# Fitting a nanobody to a RelE/ParE toxin, swap by swap

The surface this nanobody covered was mostly helical, with acidic side chains flanking a hydrophobic patch. It belongs to a type II toxin-antitoxin system RelE/ParE family toxin from Cyanophyceae. Every structure and change in binding described here came from computation, not experiment.

Target sequence: MTGLIPFSIEESENFKRSFKKLRKVHGDAFVELIVEVLEDLIADQYPPNSRQEPLPGKIDLPEGWTFHKLELRFAKGASGQIRLMYLVNSEMFVITPVWIYSHEQFTKRPADADLKSVIREILDC

Starting nanobody: EVQLVESGGGVVQPGGSLRLSCVASRITSFSPSVAWYRQTPGNQRDWLATIMSSFSRYYADSVKGRFTVSRDNAKNTVYLQMNSLRPEDTALYYCRDRITNYWGQGTLVTVSS

Predicted structure:
């Protein structure tokens, strides 16, 4: 029986800003897709199209937290290749989206200095 | 058998308001996510709004600021409050429980003078 202790989504400010940028480019169909992805993460925090992501620089996450990247294809081309970085705490049952971006914005991922700053802001570490 | 039933549709003047309800029968609770859609003849269903069990709410740009989704878990009901209605909001409105993939039969909203 899934959902006995359901995960919650706690959106970071950086996720909200990055999501807003992409929704201006892609519109409502994109928003619907991302909402569905967040719904799916509640049921399965580690789907096949996600992997544990290397931490930026030399940071350690507080107890219970892990860092992940989910890969999506919304449309053809770099602007439609979407990546969602998120944190999971399996003891608190929390998912925190960190950054959503396209390969048009970043070939691989945002710079480590920026990622480190965002993660430290979210987790106060 | 699980059924979703939409209600609250009707005829309303431009600028008016309606509140739609989506009630689930034979289940103890909605899934984590319930969404509203609308459809006009010959077109695909358009996503409008989603409410998650965490109470996060998401809206299509076309209805943001005019429509509000809410849920009452005690009544096993999800609502769509529609304000400032326009003729282009005329459509058949559906709710959907994404986990079970159940849809309702739809409730008709007509915005006309």
């Amino acid at each position: 029986m899934t959902g006995l202790i359901p995960f919650s989504i706690e959106e970071s400010e950086n996720f909200k800003r990055s999501f807003k940028k992409l929704r201006k480019v892609h519109g409502d169909a994109f928003v619907e897709l991302i909402v569905e992805v967040l719904e799916d993460l509640i049921a399965d925090q580690y789907p096949p199209n996600s992997r544990q992501e290397p931490l930026p620089g030399k940071i350690d996450l507080p107890e219970g937290w892990t860092f992940h990247k989910l890969e999506l294809r919304f449309a053809k081309g770099a602007s439609g290749q979407i990546r969602l970085m998120y944190l999971v705490n399996s003891e608190m049952f929390v998912i925190t989206p960190v950054w959503i971006y396209s390969h048009e914005q970043f070939t691989k991922r945002p710079a480590d200095a920026d990622l480190k700053s965002v993660i430290r802001e979210i987790l106060d570490c | 058998e699980v059924q979703l039933v939409e209600s609250g549709g009707g005829v309303v003047q431009p600028g008016g308001s309606l509140r739609l309800s989506c009630v689930a029968s034979r289940i103890t609770s909605f899934s984590p996510s319930v969404a509203w859609y609308r459809q006009t003849p010959g077109n695909q269903r358009d996503w409008l709004a989603t409410i998650m069990s965490s109470f996060s709410r998401y809206y299509a740009d076309s209805v943001k600021g005019r429509f509000t989704v809410s849920r009452d878990n005690a009544k096993n009901t999800v609502y769509l409050q529609m304000n400032s209605l326009r003729p282009e909001d005329t459509a058949l409105y559906y709710c959907r429980d994404r986990i079970t993939n159940y849809w309702g039969q739809g409730t008709l909203v007509t915005v006309s003078s």

Residues are numbered sequentially along each chain, without an antibody numbering scheme. Each mutant was built from the best design so far and compared with it.

## 1. Tyr58Arg/Arg96Pro

The nanobody's Tyr58, in CDR2, hydrogen-bonded to the target's Glu11 and lay against Val35, while Arg96, in CDR3, formed a salt bridge with the target's Glu36. Swapping both was predicted to weaken binding greatly. No reliable pose emerged, and either loss could have been responsible.

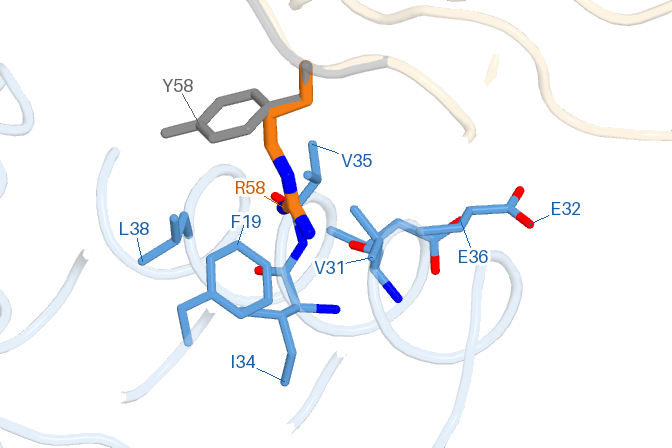
Tyr58Arg overlaid on the starting pose near target Phe19, Val35 and Leu38, with the old side chain gray, the new one orange and target residues blue. In every panel, a dashed line is a polar contact in that particular model; the text counts only contacts that most of the models share.

## 2. Tyr58Lys

Lysine alone replaced the tyrosine touching the target's Glu11 and Val35. This mutant was expected to be a far weaker binder and could not be placed with confidence. A positive charge near Glu11 apparently could not substitute for the ring.

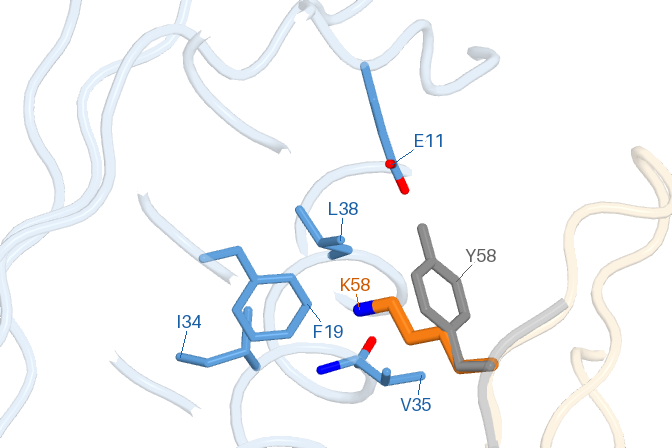
Tyr58Lys overlaid on the starting pose, beside target Glu11, Phe19 and Val35.

## 3. Ser33Ala/Tyr58Arg

Ser33, in CDR1, hydrogen-bonded to the target's Glu39. It became alanine, while arginine again replaced the ring beside the target's Glu11 and Val35. The pair was expected to hurt badly. With no dependable pose, the swaps' effects could not be separated.

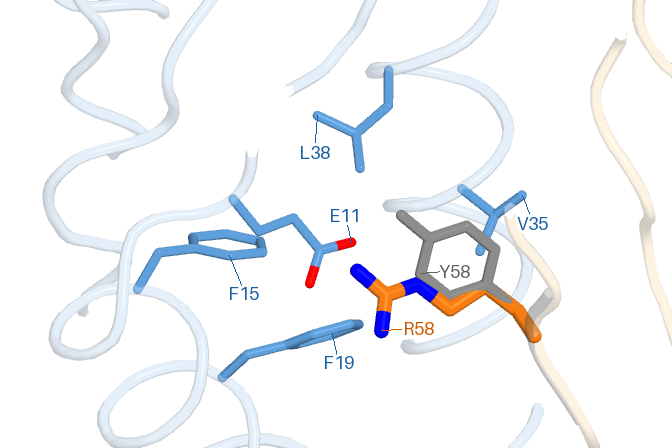
Tyr58Arg overlaid on the starting pose, near target Glu11, Phe15 and Val35.

## 4. Thr50Tyr

Thr50, in CDR2, rested against the target's Val35. Tyrosine here was predicted to impair binding severely. The mutant had no trustworthy pose, perhaps because the ring was too bulky for a spot so close to the helix.

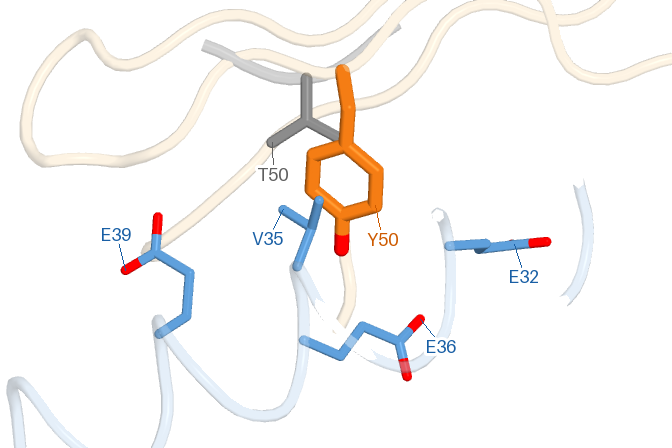
Thr50Tyr beside target Glu32, Val35, Glu36 and Glu39.

## 5. Tyr58Ala

This swap cut the side chain touching the target's Glu11 and Val35 down to a methyl group. Binding was predicted to weaken sharply, again without a convincing pose. Alanine and lysine both lack tyrosine's ring and hydroxyl, suggesting that this combination mattered.

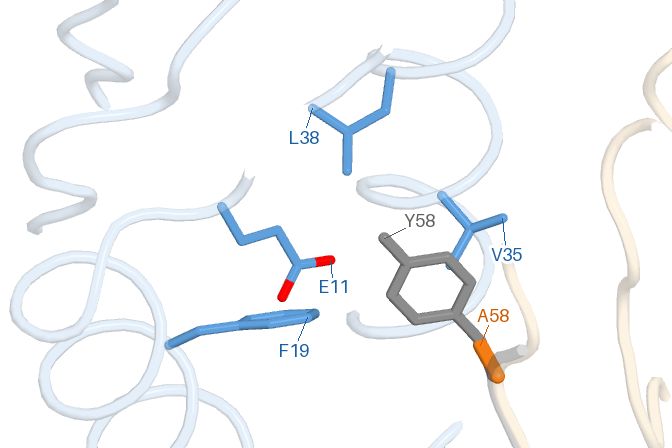
Tyr58Ala overlaid on the starting pose, facing target Glu11, Phe19 and Val35.

## 6. Ser54Asp

Ser54, in CDR2, only grazed the target's strand residues Ser8 and Ile9. With aspartate, the nanobody was predicted to bind much more tightly, and this became the best design so far.

Asp54 nestled against the target's Ser8 and Ile42 and hydrogen-bonded to the backbone of Ile9. Neighboring Ser53 gained hydrogen bonds to the target's Glu39, which lost its bonds to Ser33 and Arg98. A carboxylate is a good acceptor for a backbone NH, so it probably anchored the loop to the strand.

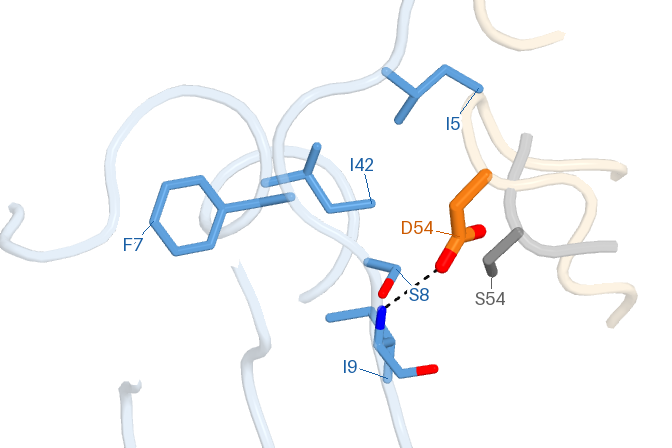
Ser54Asp with target Ser8, Ile9 and Ile42.

## 7. Ser53Lys/Ser56Tyr

Ser53 held the target's Glu39 through its backbone and side chain, whereas Ser56 had no lasting contact. Enlarging both was expected to hurt considerably.

Lys53 reached the target's Phe7 backbone and Ile42, and Tyr56 bonded to the Ile9 backbone. However, the hydrogen bonds from position 53 to Glu39 and from Asp54 to Ile9 disappeared. The new contacts seem to have displaced more useful ones.

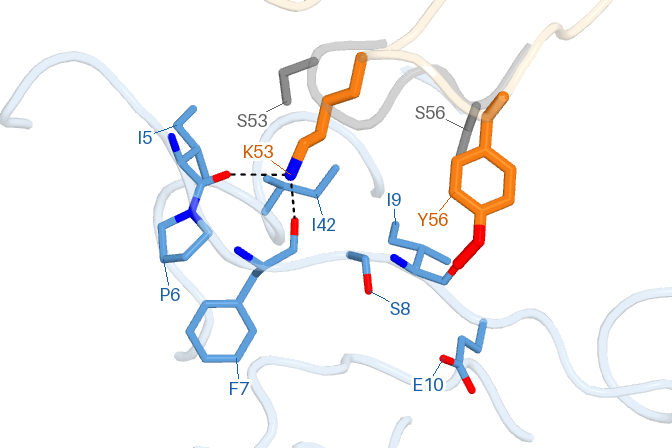
Ser53Lys/Ser56Tyr near target Phe7, Ile9 and Ile42.

## 8. Met52Leu

Met52, in CDR2, lay across the target's Val35, Leu38 and Glu39. Leucine was predicted to leave binding about the same, so methionine stayed. Leu52 kept Val35 and Leu38 and traded Glu39 for Ile42, suggesting that either hydrophobic side chain suited this patch.

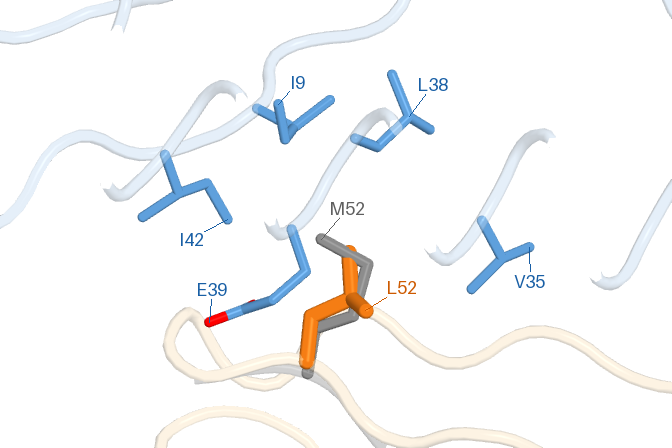
Met52Leu against target Val35, Leu38, Glu39 and Ile42.

## 9. Asp54Leu/Arg98Glu

Asp54 gripped the target's strand, while Arg98, in CDR3, bonded to the target's Glu36 backbone and paired with Asp40. The double mutant was expected to be a much weaker binder, and its placement was uncertain. Leucine's side chain cannot hydrogen-bond, and glutamate would face an acidic helix, so both were plausible culprits.

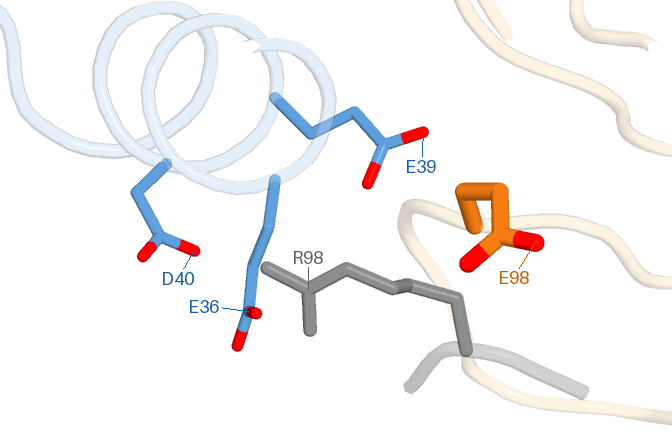
Arg98Glu beside target Glu36, Glu39 and Asp40.

## 10. Pro32Asn/Ile99Lys

By this stage neither Pro32, in CDR1, nor Ile99, in CDR3, touched the target consistently. Together the swaps were predicted to improve binding, and both were carried forward in the best design so far.

Asn32 settled against the target's Glu39, Ser33 regained its hydrogen bond there, and Tyr58 picked up the target's Phe19. Lys99 made no persistent contact, though its charge may have complemented the acidic surface from a distance. Neither swap was tested alone, so neither can take the credit.

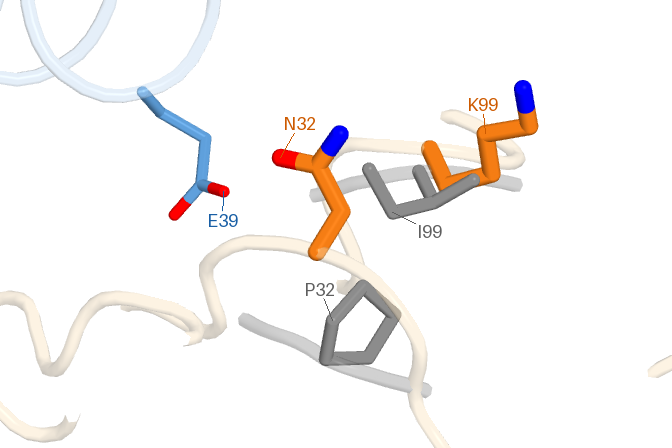
Pro32Asn/Ile99Lys with target Glu39.

## 11. Thr100Tyr

Thr100, in CDR3, had no regular partner on the target. Tyrosine was expected to make little difference to binding and was not kept. The ring found no partner either, while elsewhere Arg98 gained a salt bridge to the target's Glu36 and Ser33 lost its bond to Glu39.

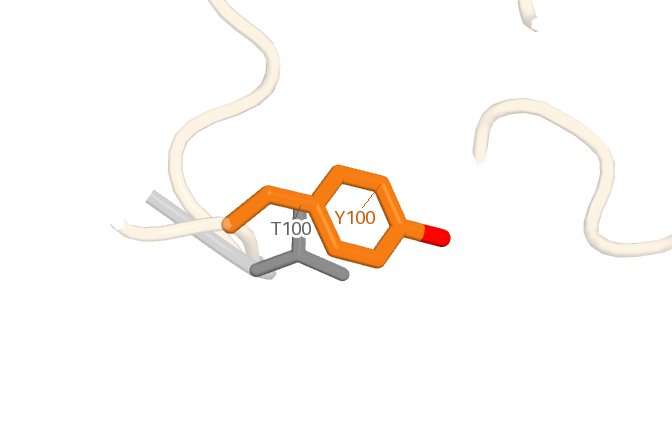
Thr100Tyr, with no target residue close enough to draw.

## 12. Ser53Tyr

Tyrosine replaced the serine hydrogen-bonded to the target's Glu39. This swap was predicted to weaken binding drastically. Tyr53 leaned on the target's Pro6 instead, and Asp54 lost its packing against Ser8 and Ile42. The ring probably pushed the loop out of position.

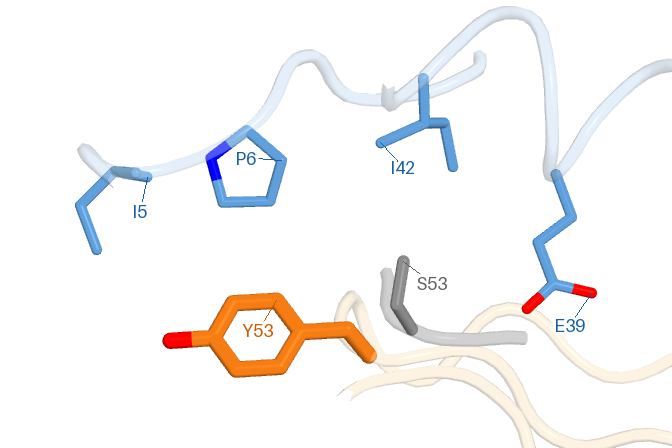
Ser53Tyr among target Pro6, Glu39 and Ile42.

## 13. Ser53Ile

The same serine, partner of the target's Glu39, became isoleucine. The mutant was predicted to bind more weakly, though the penalty was milder than with tyrosine. Ile53 touched the target's Ile42, but that hydrophobic contact apparently did not repay the lost hydrogen bonds.

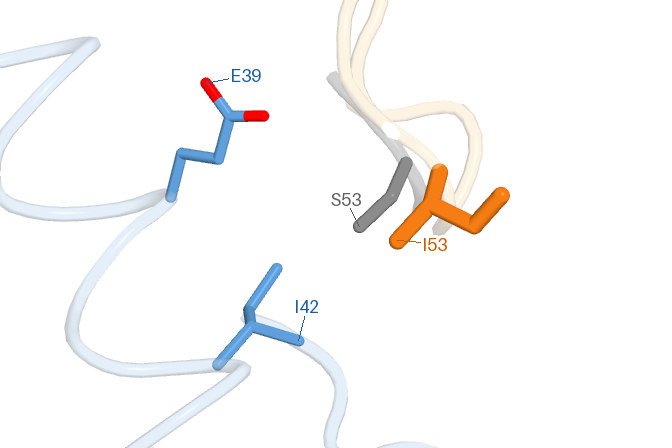
Ser53Ile between target Glu39 and Ile42.

## 14. Ser53Val/Asp54Lys

Ser53 and Asp54 tied CDR2 to the target's Glu39 and Ile9, respectively. Changing them together was predicted to impair binding heavily. Both new residues touched the target's Pro6, and Lys54 also met Ser8, but neither kept the hydrogen bonds. That loss was the likely cost.

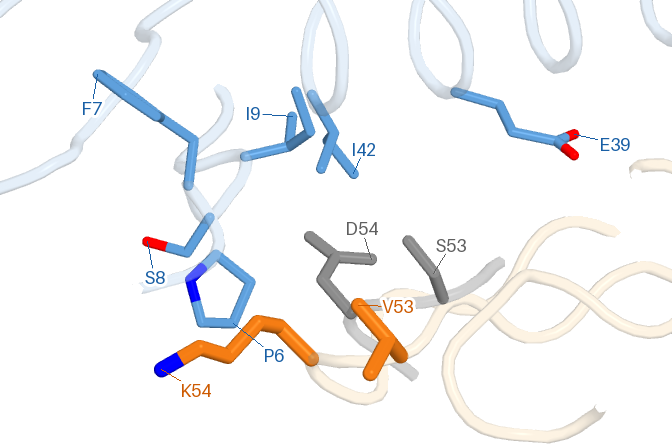
Ser53Val/Asp54Lys near target Pro6, Ser8, Ile9 and Glu39.

## 15. Ser53Gln/Asp54Ile

Glutamine and isoleucine replaced the same links to the target's Glu39 and Ile9. This combination was expected to hurt binding. Gln53 bonded to the target's Phe7 backbone and touched Ser8 and Ile42, while Ile54 found no stable contact. Glutamine's new contacts may have partly offset the missing links.

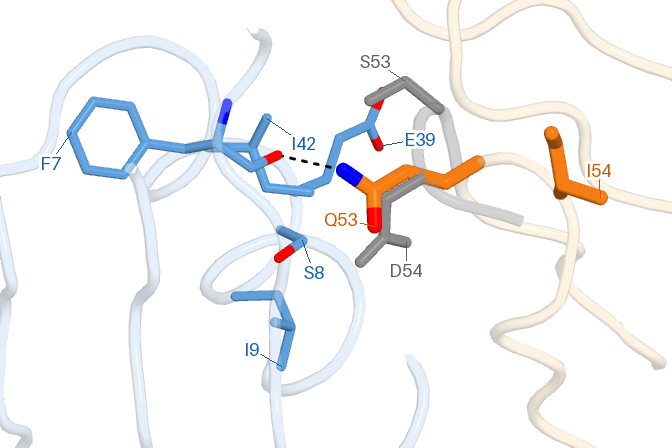
Ser53Gln/Asp54Ile near target Phe7, Ser8, Glu39 and Ile42.

## 16. Met52Leu/Arg57Lys

Met52 covered the target's Val35, Leu38 and Glu39, while Arg57, also in CDR2, made no sustained contact. Predicted binding was essentially unchanged, and neither swap was adopted. Leu52 touched the target's Val35 and Ile42, and Lys57 stayed unengaged. Both swaps preserved side-chain character, which may explain the tolerance.

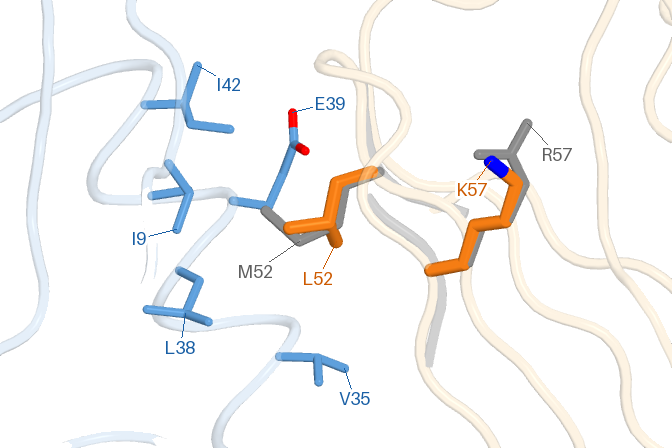
Met52Leu/Arg57Lys near target Val35, Leu38 and Ile42.

## What this target wants

The best design overall was mutant 10, carrying Pro32Asn/Ser54Asp/Ile99Lys. It was predicted to bind much more tightly than the starting nanobody, with a confidently modelled interface.

Final nanobody: EVQLVESGGGVVQPGGSLRLSCVASRITSFSNSVAWYRQTPGNQRDWLATIMSDFSRYYADSVKGRFTVSRDNAKNTVYLQMNSLRPEDTALYYCRDRKTNYWGQGTLVTVSS

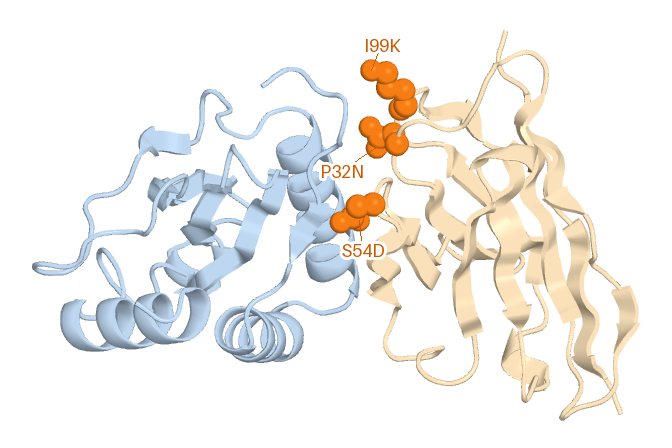
The final complex, with the target pale blue, the nanobody pale orange and the Pro32Asn/Ser54Asp/Ile99Lys side chains as orange spheres.

The predictions favored a precisely fitted CDR2. That meant tyrosine at 58 for the target's Glu11, Phe19 and Val35, a compact threonine at 50, and methionine or leucine at 52 over the hydrophobic patch. At the loop's tip, they favored a small serine at 53 bonding to the target's Glu39, and aspartate at 54 bonding to its Ile9 backbone.

Around this core, Asn32 and Ser33 met the target's Glu39, while Arg96 and Arg98 paired with its Glu36 and Asp40. These residues, like Lys99, were changed only alongside others, so their individual worth remained uncertain. Framework residues Tyr37, Trp47 and Asp61 contacted the target's Glu32, Val31 and Arg23, respectively, but were never varied.

The predictions argued against removing Tyr58, putting a bulky ring at 50, or enlarging Ser53. Every mutant that gave up Asp54 was also predicted to bind more weakly, though each carried another swap. On this surface, the models favored keeping the hydrogen bonds to both helix and strand over reaching for new contacts with larger side chains.